A nanobody against a phage DNA mismatch repair protein

L46 of the target, a hydrophobic side chain on a helix, lay among the polar and charged residues of the binding site. The target was a DNA mismatch repair protein from unclassified Caudoviricetes, or possibly one domain of it, and the binder was a nanobody of 118 residues, numbered sequentially along its chain. Every structure and outcome here was predicted by computer, and none was tested at the bench.

The target sequence was: MDIRSKVFETVENAVNNDKRYNEYFIIVRGDGFYYVVGKDAITLRLILDLNSCKDMVSFASDKLDEILSKIIRNGFRVAIIPIK

The starting nanobody was: QVQLVESGGGLVQAGGSLRLSCAASGSVSRINVVGWYRQAPGKERELVAAIHISLGTTYYADSVKGRFTISRDNAKNTVYLQMNSLKPEDTAVYYCAARLSFSRDYYWGQGTQVTVSS

We begin in the binder's CDR2 with T58I, at a threonine that only grazed target L46. In the T58I variant, the predicted interaction with the target was preserved. Isoleucine also just brushed L46, so its extra hydrophobic surface probably had little to rest against.

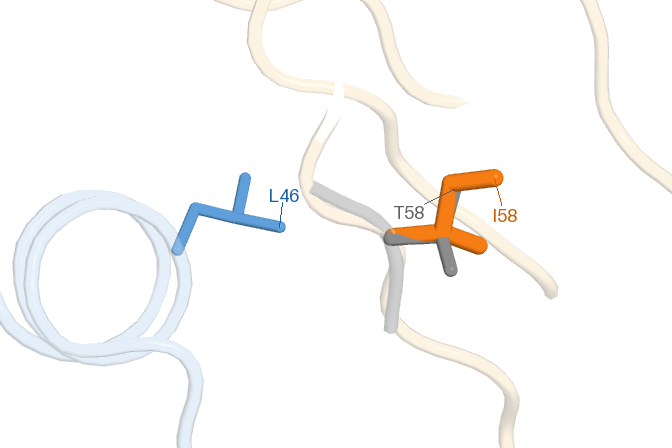
T58I beside target L46, with the old side chain in gray, the new one in orange and the target in blue. The close-ups each come from a single predicted structure, whose polar contacts are dashed; a bond that most other predictions lack is treated as absent in the text.

Next door came Y59H. The tyrosine lay against target R45 and C53 and hydrogen-bonded to the C53 backbone. The predicted effect was that binding became neither stronger nor weaker. Histidine still touched C53 and bonded to the backbone of target S52, while binder F102 reached target R77. One backbone bond may simply have stood in for another.

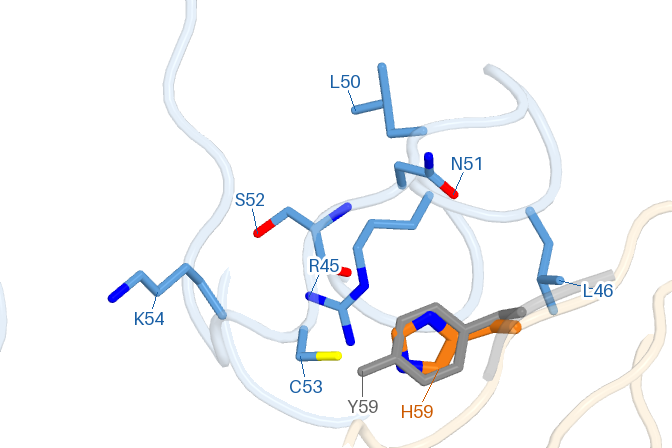
Y59H with target R45 and N51 to C53.

V33L lengthened a CDR1 valine that rested on target L46. The binder bearing it was predicted to perform like the running best, still the starting design. Leucine touched target T43 as well as L46, so there seemed to be room for it but little reward.

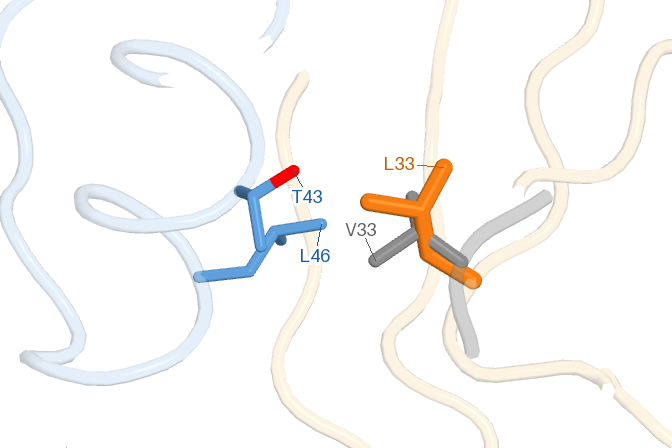
V33L with target T43 and L46.

Back in CDR2, H52N replaced a histidine that leaned on target L46 and hydrogen-bonded to target N74. Predicted binding after H52N was stronger, and this design became the running best. Asparagine kept both contacts, binder N32 and S54 gained hydrogen bonds to N74, and binder F102 settled against target F76. The smaller amide probably let its neighbors close in around N74.

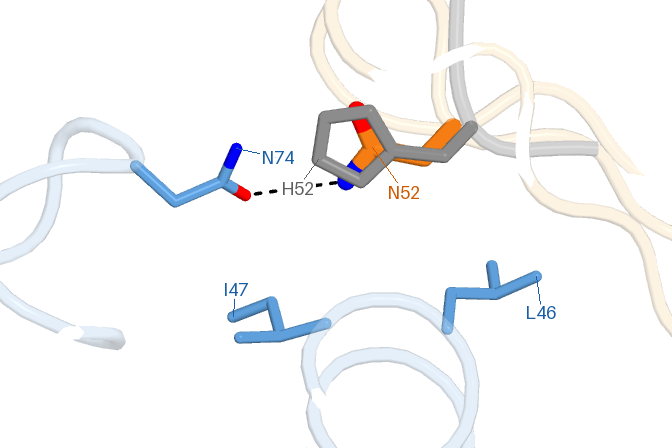
H52N with target L46, I47 and N74.

In CDR3, S101R replaced a serine that skimmed target N74, G75 and F76. When it was introduced into the running best, predicted binding declined. Arginine lay against G75 but formed no salt bridge, so its length and charge may have been a burden there.

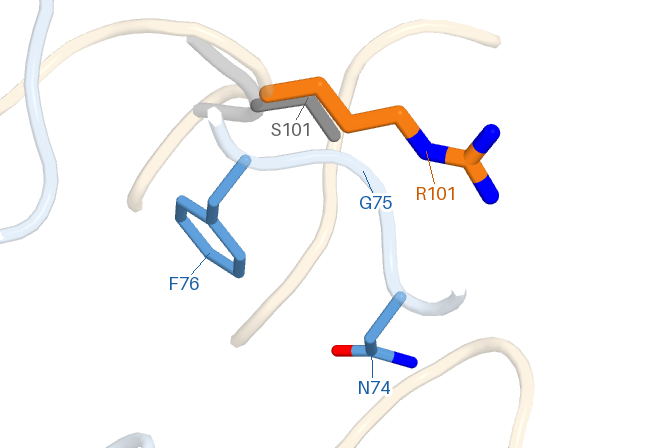
S101R with target N74, G75 and F76.

N52Y put an aromatic ring in place of the binder asparagine that touched target L46 and bonded to N74. In this variant, the modelled interaction was greatly weakened. Tyrosine contacted target L46, I47 and N74 and still bonded to N74. However, binder N32 lost its bond to the N74 side chain, and binder F102 came away from target G75. The ring probably crowded its neighbors out of position.

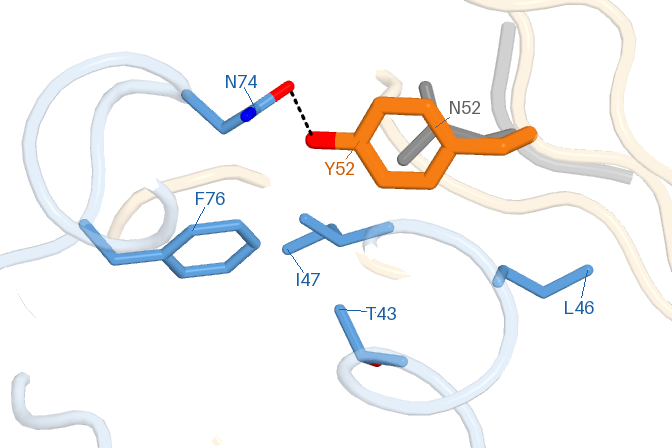
N52Y with target L46, I47, N74 and F76.

S101N returned to the binder serine at the edge of target N74 to F76. The predicted effect was stronger binding, and the replacement joined H52N in the running best. Asparagine rested on target G75. Arginine had done that too, so contact alone was not the explanation; a compact, neutral side chain may have fitted this stretch better.

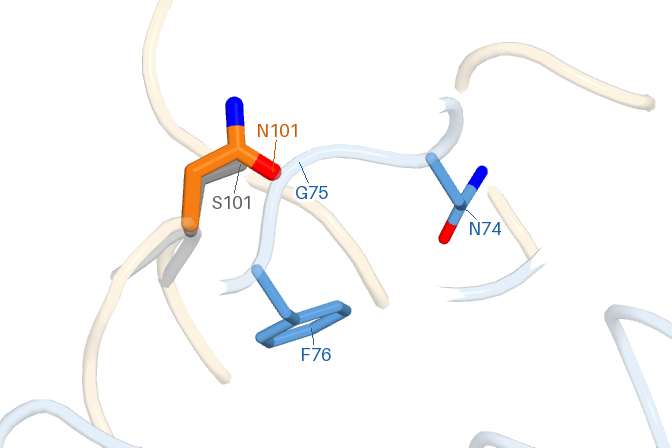
S101N with target N74, G75 and F76.

Further along CDR3, Y106N replaced a tyrosine lying against target K39. The binder bearing it was predicted to underperform the running best. Asparagine hardly reached K39, and was probably too short to cover the hydrocarbon stem of the lysine.

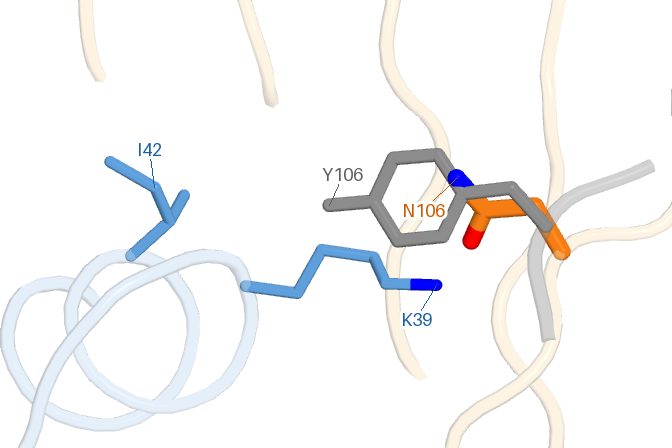
Y106N with target K39 and I42.

N52M offered a flexible, nonpolar side chain where the binder's asparagine met target L46 and N74. Computed binding after N52M was much weaker. Methionine touched target L46, I47 and N74 but made no hydrogen bond. Binder N32 and S54 lost their bonds to the N74 side chain, and binder N101 left target G75. Added hydrophobic contact apparently could not pay for the disrupted polar network.

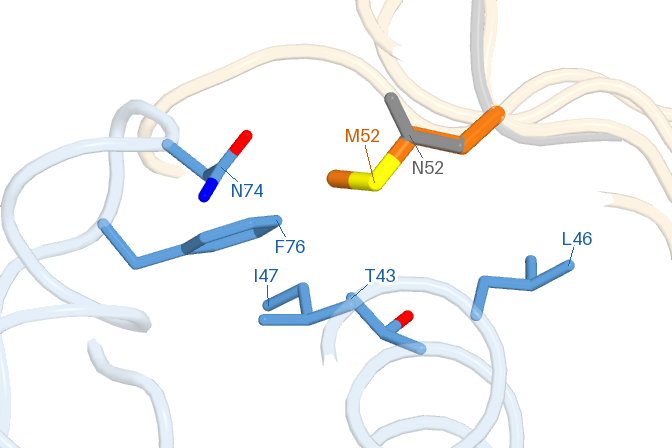
N52M with target L46, I47 and N74.

Y59G removed the side chain of a CDR2 tyrosine that, in the running best, rested only on target C53. When it was introduced, predicted binding improved greatly, and it was carried forward with H52N and S101N. Glycine only brushed target L46, N51, S52 and C53, but binder L47, in the framework, now reached C53. Since histidine had made no difference earlier, either ring may have held this target loop away from the nanobody.

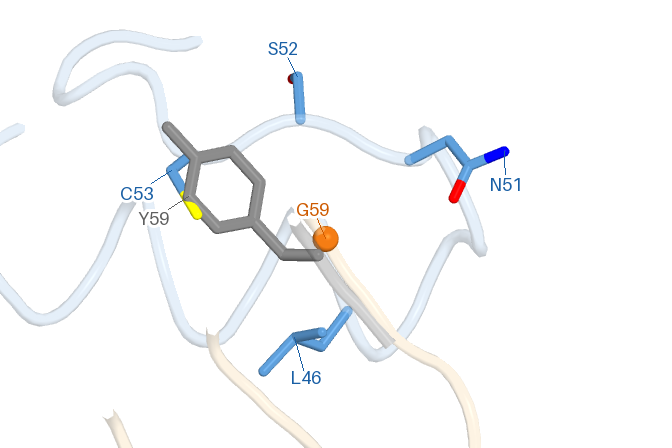
Y59G with target L46, N51, S52 and C53.

R99H replaced a well-connected CDR3 arginine. It formed a salt bridge with target D40, hydrogen-bonded to target T43 and the K39 backbone, and lay against target F76. In the R99H variant, the predicted interaction was weakened. Histidine merely touched K39, and binder N101, F102 and R104 also lost contacts. Shorter and mostly uncharged, it probably could not anchor the loop as arginine had.

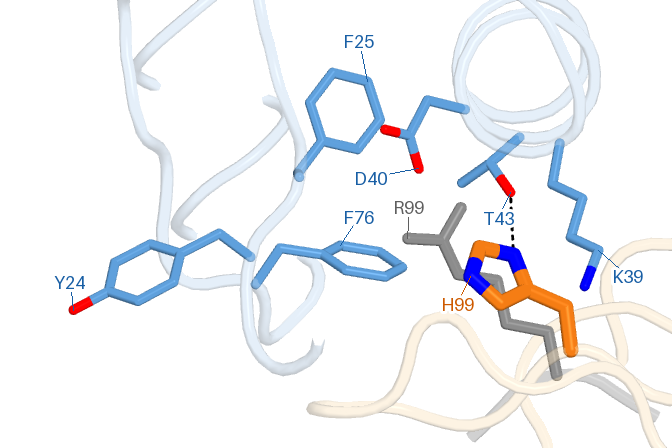
R99H with target K39, D40, T43 and F76.

S103G trimmed a CDR3 serine in light contact with target N22, E23 and F76. The expected effect was no real change in binding. Glycine stayed on the margin. Binder F102 traded its close contact with target G75, F76 and R77 for a backbone bond to R77, and binder R104 reached target Y24, so gains and losses may have cancelled.

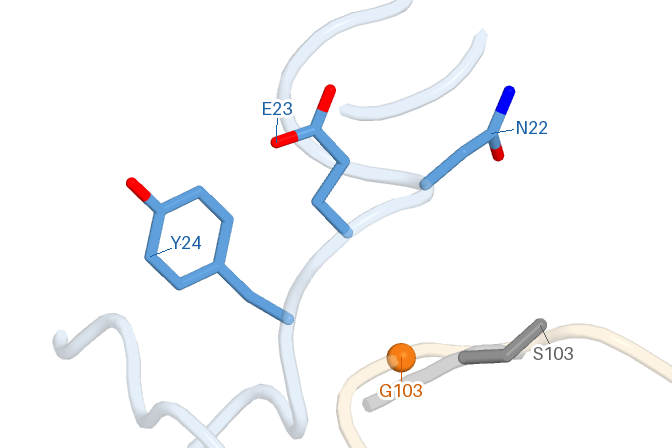
S103G with target N22, E23 and Y24.

F102N replaced the binder phenylalanine that covered target G75, F76 and R77 and bonded backbone to backbone with G75. The binder bearing it was predicted to match the running best. Asparagine gave up those contacts and only grazed target N22 and E23, while binder R104 left target V15. The contacts did not explain why this cost so little.

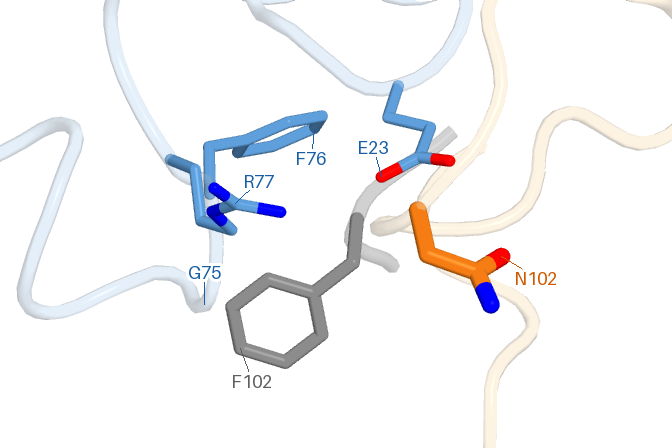
F102N with target E23, G75, F76 and R77.

Y106Q revisited the binder tyrosine on target K39. Predicted binding after it was about the same. Glutamine stayed against K39, binder R99 also leaned on that lysine, and binder R104 touched target Y24. One methylene longer than asparagine, glutamine suggested that reach mattered more here than an aromatic ring.

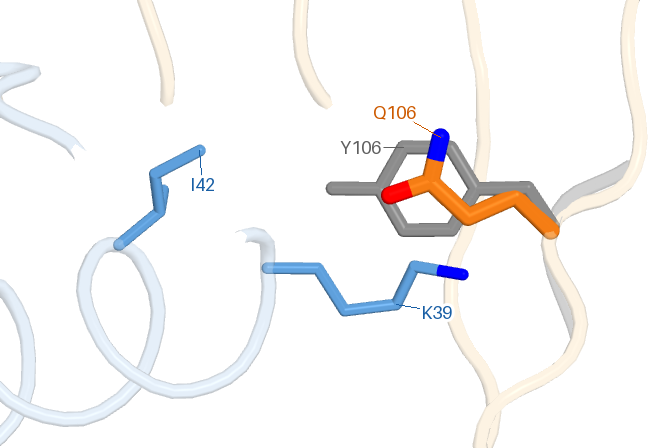
Y106Q with target K39 and I42.

S103K placed a positive charge at the binder serine bordering target N22, E23 and F76. When it was introduced, modelled binding held steady. Lysine only skimmed the same residues and formed no salt bridge with E23. Binder D105 gained one with target K39, and binder R104 touched target Y24, to no evident benefit. Position 103 seemed too peripheral to matter much.

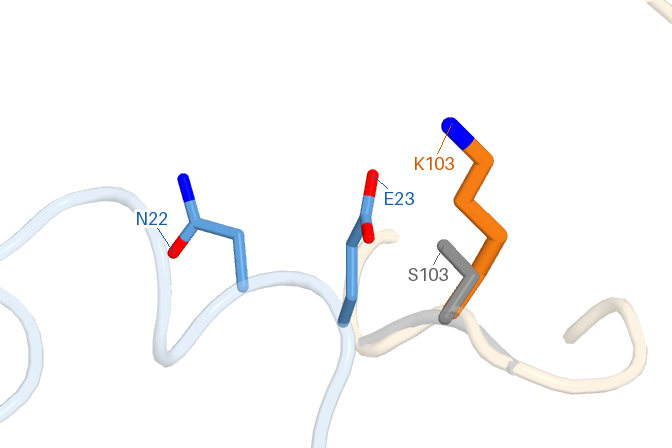
S103K with target N22 and E23.

In CDR1, N32R replaced an asparagine that bonded to both the backbone and side chain of target N74 and touched target F76. In this variant, the predicted interaction was preserved. Arginine kept the backbone bond and lay against N74 and F76, while binder R104 reached target Y24. The side-chain bond from position 32 was apparently replaceable, so its loss alone was unlikely to explain the results at position 52.

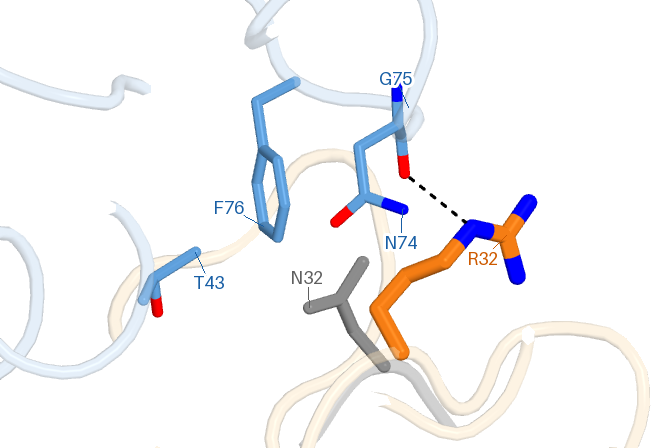
N32R with target N74, G75 and F76.

N101G stripped away the binder side chain resting on target G75. The predicted effect was much weaker binding. Glycine made no lasting contact with the target, and binder N32 and N52 both lost their hydrogen bonds to target N74. The asparagine may have steadied that whole region, which a flexible glycine could not do.

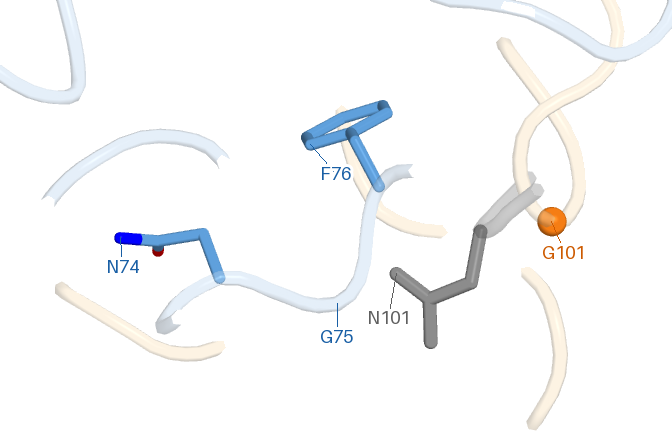
N101G with target N74, G75 and F76.

N52I put a branched hydrophobic residue in place of the binder asparagine between target L46 and N74. The binder bearing it was predicted to fall far below the running best. Isoleucine touched target L46 and I47 but not N74. Binder A50, L55 and K65 gained contacts, but binder N32 lost its bond to the N74 side chain, N101 left target G75, and R104 lost a bond to target K39. As with tyrosine and methionine, a bulkier, greasier residue seemed to unsettle the arrangement around N74.

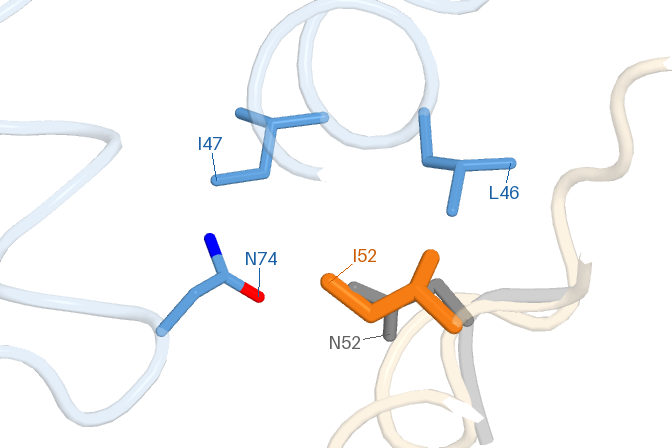
N52I with target L46, I47 and N74.

The best design overall was therefore H52N+Y59G+S101N, which had a confidently modelled interface and was predicted to bind far better than the start.

Its sequence was: QVQLVESGGGLVQAGGSLRLSCAASGSVSRINVVGWYRQAPGKERELVAAINISLGTTGYADSVKGRFTISRDNAKNTVYLQMNSLKPEDTAVYYCAARLNFSRDYYWGQGTQVTVSS

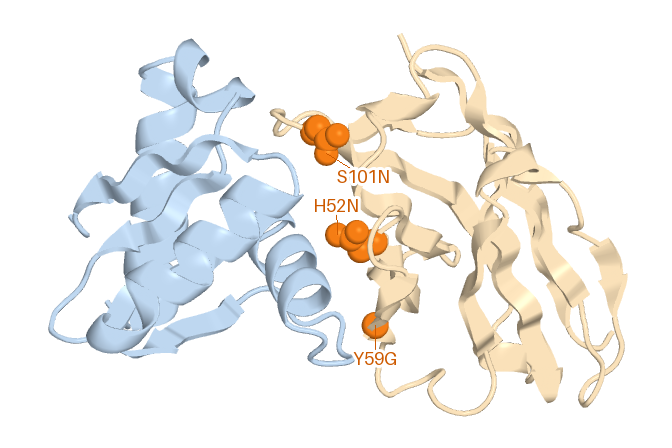
The final complex, with the target in pale blue, the binder in pale orange and the changed positions as orange spheres.

So what did this target want? The predictions favored compact, neutral amides near target N74 and G75: asparagine at binder position 52, bonding to N74 alongside binder N32, and asparagine at 101, resting on G75. They favored glycine at 59, where binder L47 could then reach target C53. They also favored keeping arginine at 99, facing target D40 and T43, and a side chain at 106 long enough to lie against target K39. Binder V33 and T57 on target L46, and binder R104 around target N22 and D40, completed the core of the modelled interface, although T57 and R104 were never varied.

Binder positions 32, 33, 58, 102 and 103 tolerated the replacements tried, without predicted gain. The predictions argued against large or hydrophobic residues at 52, arginine or glycine at 101, histidine at 99 and asparagine at 106. On this surface, they favored side chains that left their neighbors room to bind over those that simply touched more of the target.